# Tuning a helical minibinder against an Amycolatopsis lipoprotein

The surface this binder covers is mostly loops, with a little strand, and mixes charged side chains with exposed hydrophobic ones. It belongs to a predicted lipoprotein from Amycolatopsis xylanica with a conserved Yx(FWY)xxD motif. Every structure and outcome here comes from computational prediction, and none from an assay.

Target sequence: MWWRGDDPVAPIVVGGRAVQAPVTEQLSATPQVPPPAAKPAPSAPARIAAVRLPTLGNAVVDGDGAVLYRYDRDSARPSMSACVDACTRTWPPVLTAGTPVAVGIDPRLVGTIPRADGTWQVTLGGWPLYRNATASPGKWTGQGVSLTWFAVGPDGSENLNGLPASPTG

Starting binder, 85 residues: QRRRSRSRRRRRFRRNRRRLIRRKLRRLLERYFPRGSPEFERMWREFERRFEAADENGDEEEIYRAMEEFARDLLDFAREERRRR

Predicted structure:
């Protein structure tokens, strides 16, 4: 039996401050893991953009406005991801088909690395980039998680602002 | 004549990364958590003891486990402080 919550409520992003929509009680669990029937294959170049948010400050978002993160266990030089398997379900890599489109970011700082499944992940300043699976547009619920996940600035440096992160985690 | 220099460089990279992480944590905590809170200072001392022990043993997985648990404790502490105000 599948419980579908209400239709995804479009988050309101006004002036860089995120407003969390009312959350239906999460008492019934639905299977969250999609079947791994096929490899995820991006069909278009990833888009990333530098933005300035009132509390978080300088950050990078994807084409949907979701804040992007880097992971302390990764490496920038050489560019290497330590987030594999179950980690990627919580922190989906930002994948691209071809050269990423970057706005407000020096394109010489943007790169890609191969993943074991044959996909390509976007890097910034050598750091692999990720979404947070619980993301809502205009929120930074992944900020400071485990004290190892942080939003990035336009040069790939860590953004240490905006703590504590949203408690809706 | 294969040298073991790659192994030494990897160990040096990991040690340098741990030092950077510790410095970052200190800055974050000084910035976001008031000094002088007895509860915070207890939590910080316990974490630091655990971090130092794991670092001496080269147990990198325990370091990250300790960080994850400390992060959870900090979030709970911060939520409780906001609720009481």
């Amino acid at each position: 039996m599948w419980w579908r919550g209400d239709d995804p409520v479009a988050p309101i992003v006004v002036g860089g401050r995120a407003v969390q929509a009312p959350v239906t009680e999460q008492l019934s669990a639905t299977p969250q893991v999609p079947p791994p029937a096929a490899k995820p294959a991006p069909s278009a170049p990833a888009r990333i953009a530098a933005v300035r948010l009132p509390t978080l400050g300088n950050a990078v978002v994807d084409g949907d406005g979701a804040v992007l993160y880097r992971y302390d266990r990764d490496s920038a030089r050489p560019s290497m991801s330590a987030c594999v398997d179950a980690c990627t379900r919580t922190w989906p890599p930002v994948l691209t088909a071809g050269t990423p489109v970057a706005v407000g970011i020096d394109p010489r700082l943007v790169g890609t690395i191969p993943r074991a499944d044959g996909t390509w992940q976007v890097t910034l300043g050598g750091w692999p980039l990720y979404r947070n699976a619980t993301a809502s547009p205009g929120k930074w619920t992944g900020q400071g998680v485990s004290l190892t996940w942080f939003a990035v600035g336009p040069d790939g440096s860590e953004n240490l602002n905006g703590l504590p992160a949203s408690p809706t985690g | 004549q294969r040298r073991r220099s790659r192994s030494r460089r990897r160990r040096r990279f990991r040690r340098n990364r741990r030092r950077l992480i510790r410095r970052k944590l200190r800055r974050l905590l000084e910035r976001y958590f008031p000094r002088g809170s007895p509860e915070f200072e207890r939590m910080w001392r316990e974490f630091e003891r655990r971090f130092e022990a794991a670092d001496e043993n080269g147990d990198e997985e325990e370091i990250y486990r300790a960080m994850e648990e400390f992060a959870r404790d900090l979030l709970d502490f911060a939520r409780e402080e906001r609720r009481r105000r």

The binder makes contact through helices 1 and 3. Each variant is built on and compared with the baseline, the best design so far. Mutated residues are always the binder's.

## Helix 1 and its neighbours

Leucines in place of Lys24 and Arg31 are predicted to weaken binding sharply, and no reliable complex emerges. Lys24 forms salt bridges with target Asp72 and Glu158 while lying against target Phe150 and Leu160, and Arg31 hydrogen-bonds to target Asn161. Leucine can supply neither the charge nor the hydrogen bond, though the two losses cannot be separated here.

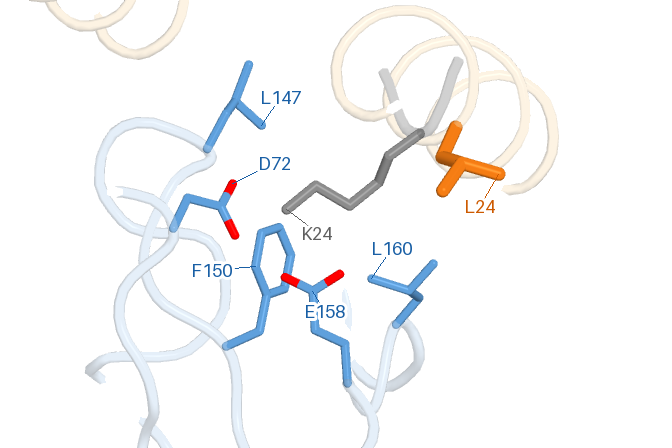
Leucine in place of Lys24 near target Asp72, Phe150 and Glu158, with the old side chain gray, the new one orange and target residues blue. Dashes in these pictures mark polar contacts in a single prediction; a bond that most other predictions lack is treated as absent in the text.

With tyrosine in place of Leu28, valine in place of Arg31 and leucine in place of Tyr32, predicted binding is far weaker and the placement uncertain. In the baseline, Leu28 rests on target Phe150 and Leu160, and Tyr32 hydrogen-bonds to the target backbone at Leu160 and Gly162. This variant probably disturbs both shape and hydrogen bonding.

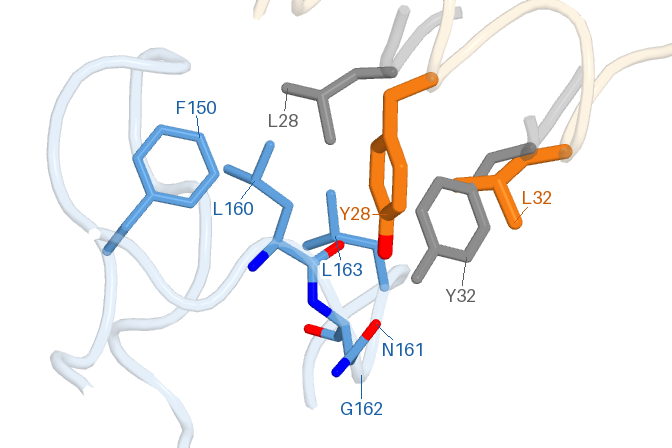
Tyrosine in place of Leu28 and leucine in place of Tyr32, near target Phe150, Leu160 and Leu163.

Arginines in place of Tyr32 and Glu61 are predicted to be strongly deleterious, again without a dependable pose. Tyr32 gives up the ring that lies against target Asn161 and Leu163. On helix 3, Glu61 pairs with target Arg73, so reversing its charge plausibly turns attraction into repulsion.

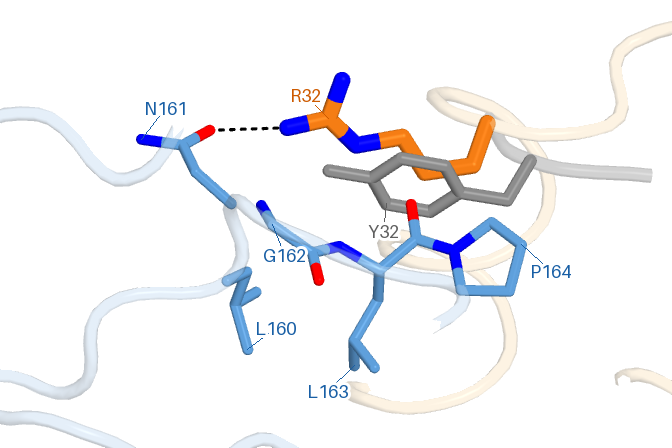
Arginine in place of Tyr32, beside the target loop from Leu160 to Pro164.

Valine in place of Arg31, now alone, is predicted to weaken binding. It trades the hydrogen bond to target Asn161 for packing on target Leu163, and the binder shifts, taking its Leu25 off target Leu147. A long polar side chain seems to suit this loop better than a short greasy one.

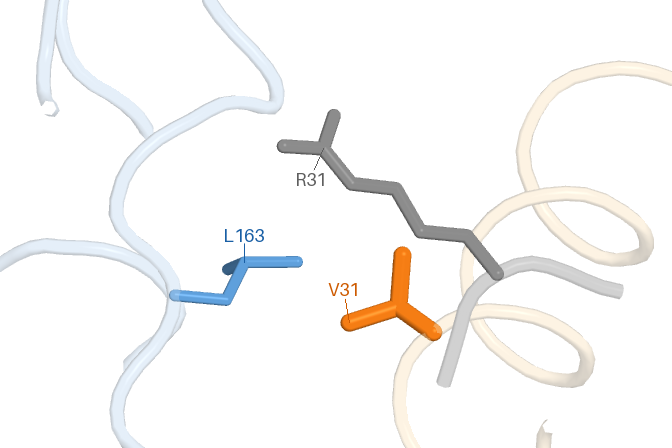
Valine in place of Arg31, next to target Leu163.

Predicted binding is much weaker with leucine in place of Arg17 and asparagine in place of Met67, and the complex cannot be placed reliably. Arg17 donates hydrogen bonds to the target backbone at Arg73 and Asp74, which a leucine side chain cannot do. Met67 only grazes the target, but could matter to the binder's own fold.

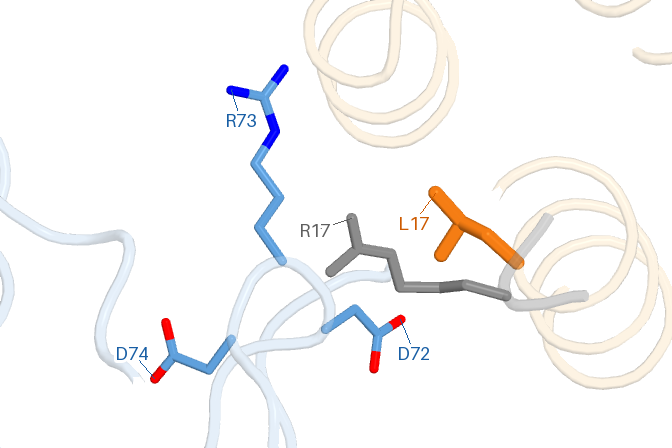
Leucine in place of Arg17, near target Asp72, Arg73 and Asp74.

Lysine in place of Arg31 with isoleucine in place of Met67 is predicted to be beneficial, and this becomes the baseline. Unlike valine, Lys31 keeps the hydrogen bond to target Asn161, while Ile67 skims target Ser146 to Thr148 as methionine does. Binder Tyr64 gains packing and a backbone hydrogen bond at target Asp72 but leaves Thr148. A subtle repacking may be responsible, and neither mutation can take the credit alone.

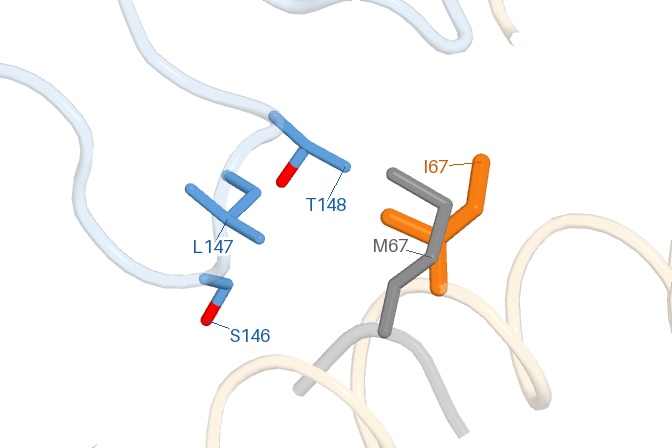
Isoleucine in place of Met67, beside target Ser146, Leu147 and Thr148.

## The acidic patch and the edges of the site

Glutamate in place of Lys24, valine in place of Tyr32 and leucine in place of Glu68 are together predicted to weaken binding severely, leaving no trustworthy pose. Glu24 would face the like charges of target Asp72 and Glu158, and Val32 cannot make tyrosine's hydrogen bonds to the target backbone. Glu68 has only glancing contact in this baseline.

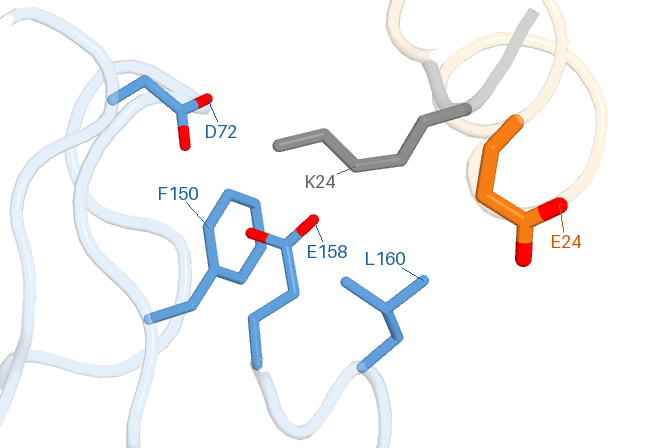
Glutamate in place of Lys24, near target Asp72, Phe150 and Glu158.

Isoleucine in place of Ala78 and tryptophan in place of Glu81 are predicted to be neutral, so neither is kept. Ile78 reaches target Leu163, which alanine does not, but Trp81 finds no lasting partner. The binder shifts and its Leu25 leaves target Leu147, so gains and losses may cancel.

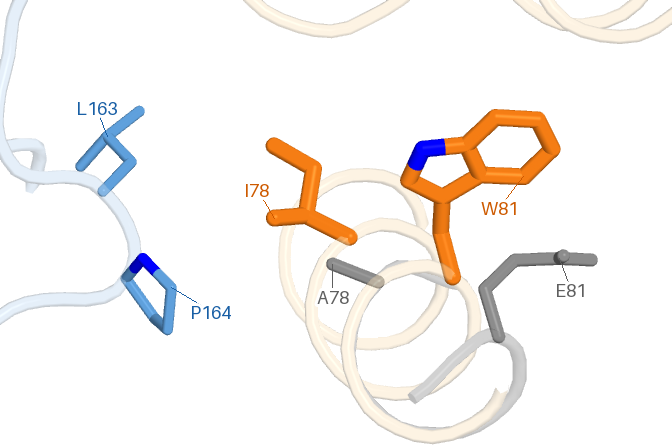
Isoleucine in place of Ala78 and tryptophan in place of Glu81, with target Leu163 and Pro164.

Glutamine in place of Lys24 with aspartate in place of Ala78 is predicted to be highly deleterious, and no convincing complex forms in the model. Glutamine is polar but cannot form salt bridges with target Asp72 and Glu158. Ala78 has no stable contact to lose, although a charge there may carry its own cost. Every replacement of Lys24 fares badly, which points to its positive charge, but each comes with other mutations.

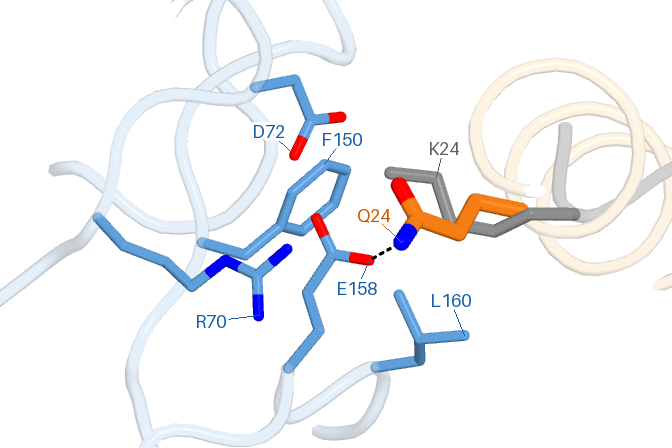
Glutamine in place of Lys24, near target Arg70, Asp72 and Glu158.

Predicted binding is essentially unchanged by glutamine in place of Leu75, and the baseline stays. Neither side chain holds a contact with the target, which likely explains the indifference.

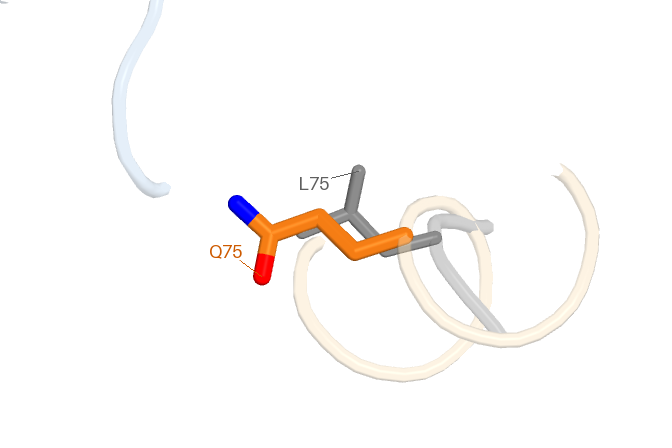
Glutamine in place of Leu75, with no target residue close enough to show.

## Around target Leu147 and Arg73

Phenylalanine in place of Leu25 with aspartate in place of Arg72 is predicted to strengthen binding, and both are carried forward. Phe25 covers target Leu147 as leucine does, but with a broader face, while binder position 72 stays out of contact. The pose adjusts, bringing binder Lys31 against target Leu160 and Leu163. Better hydrophobic packing is a reasonable guess, though the charge change may contribute.

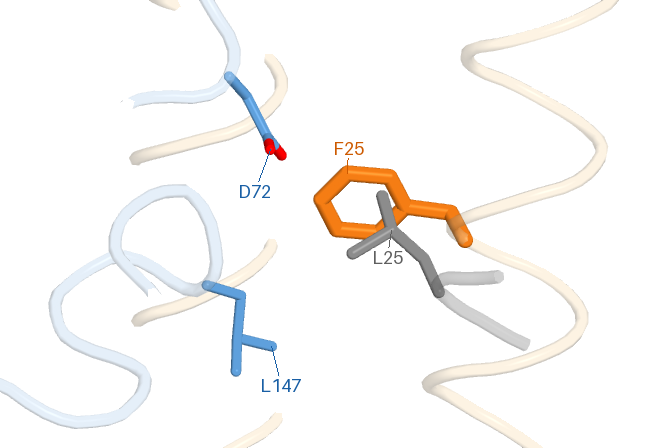
Phenylalanine in place of Leu25, with target Leu147 and Asp72.

Leucine in place of Glu68, by itself, is predicted to weaken binding greatly. Glu68 lies against target Ser146, whereas Leu68 moves onto target Arg73. Binder Ala71 also loses target Ser146, and binder Tyr32 loses target Leu163. A hydrocarbon probably makes a poorer neighbour than a carboxylate for this polar, positively charged spot.

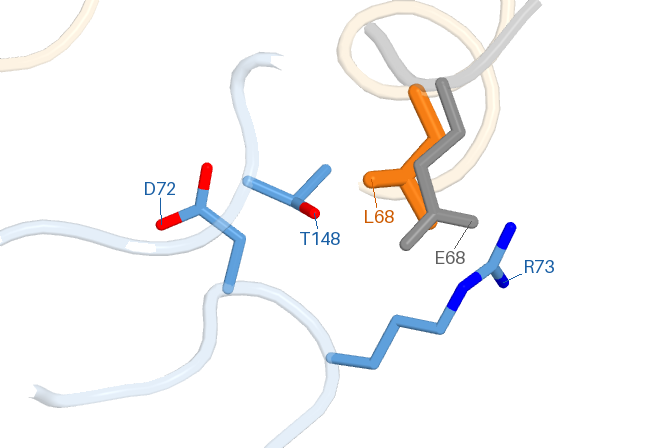
Leucine in place of Glu68, near target Asp72, Arg73 and Thr148.

With arginine in place of Ser7, lysine in place of Glu60 and methionine in place of Leu74, predicted binding is stronger, giving a new baseline. Glu60 has no regular partner, but Lys60 lies along target Arg73 and hydrogen-bonds to the target backbone at Arg73 and Asp74. Met74 settles onto target Leu147, which leucine only brushes, and position 7 stays clear of the target. Binder Glu68 also gains a salt bridge to target Arg73 and a hydrogen bond to target Tyr71. Any of these could contribute.

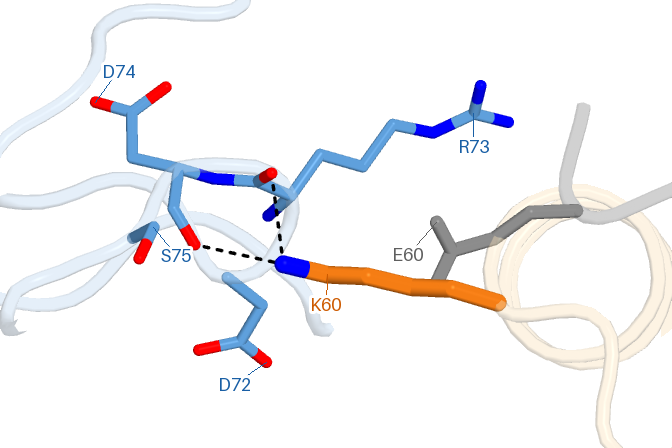
Lysine in place of Glu60, beside the target loop from Asp72 to Ser75.

Aspartate in place of Phe25, serine in place of Leu28 and arginine in place of Glu61 are predicted to be very deleterious, with no credible pose. The first two remove the hydrophobic cover from target Leu147, Phe150 and Leu160. The third replaces a salt bridge to target Arg73 with a likely repulsion.

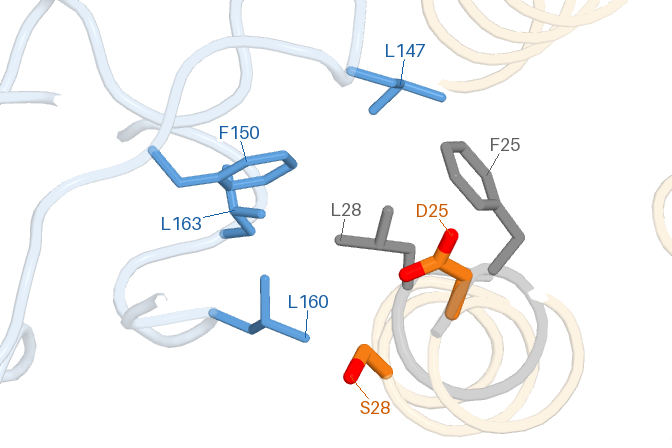
Aspartate in place of Phe25 and serine in place of Leu28, near target Leu147, Phe150 and Leu160.

Aspartate in place of Arg65 is predicted to be beneficial and joins the baseline. Arg65 hardly meets target Arg73 and shares its charge, whereas Asp65 forms a salt bridge with it. The backbone of binder Tyr64 gains a hydrogen bond to the same arginine. As a lone mutation, this is good evidence that the model favors acid here.

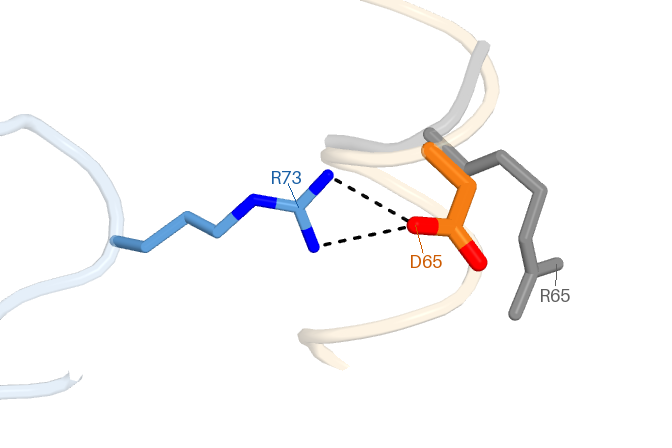
Aspartate in place of Arg65, facing target Arg73.

Predicted binding is far weaker with leucine in place of Tyr64 and phenylalanine in place of Ala66. Leu64 still touches target Asp72 and Arg73, but lacks Tyr64's contact with target Thr148 and its backbone hydrogen bond. Position 66 stays off the target. The binder shifts, and its Phe25 and Tyr32 both leave target Leu147. The missing ring may be responsible, or the added bulk at 66.

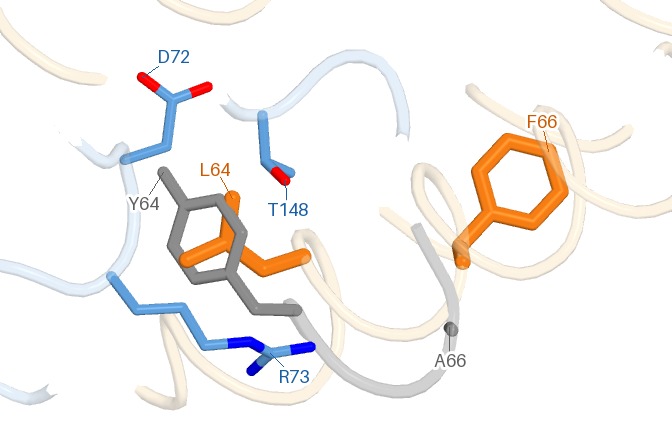
Leucine in place of Tyr64 and phenylalanine in place of Ala66, with target Asp72, Arg73 and Thr148.

## The interface as a whole

The best design is the baseline that gains Asp65, and it also carries Arg7, Phe25, Lys31, Lys60, Ile67, Asp72 and Met74. Its interface is modelled confidently, and its predicted binding is much stronger than that of the start.

Final sequence: QRRRSRRRRRRRFRRNRRRLIRRKFRRLLEKYFPRGSPEFERMWREFERRFEAADENGDKEEIYDAIEEFADDMLDFAREERRRR

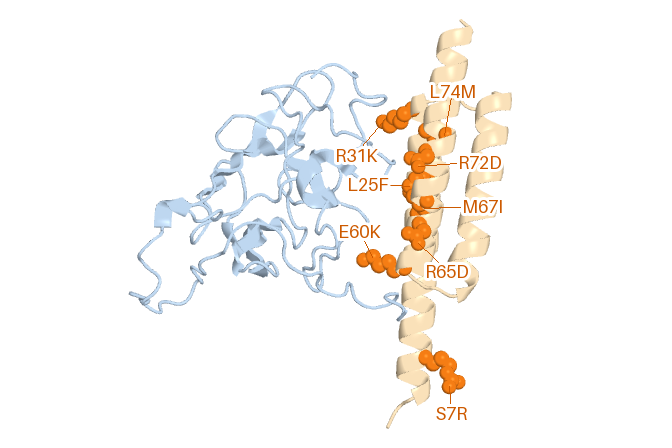
The final complex, with the target pale blue, the binder pale orange and side chains that differ from the start as orange spheres.

The predictions favor matching both charged features of the target. Binder Lys24 pairs with target Asp72 and Glu158, while binder Glu61, Asp65 and Glu68 surround target Arg73. Binder Tyr64 lies against that arginine, and binder Lys60 bonds to the loop's backbone.

They also favor hydrophobic cover: binder Phe25, Tyr32, Ala71 and Met74 on target Leu147, and binder Leu28 on target Phe150. Along the target's Leu160 loop, they prefer a long hydrogen-bond donor at binder position 31 and a retained Tyr32.

The clearest things to avoid, each tested alone, are valine at binder position 31 and leucine at 68. Combined mutations also argue against removing the charge at 24, reversing it at 61, making 25 and 28 small and polar, or giving up the tyrosines at 32 and 64.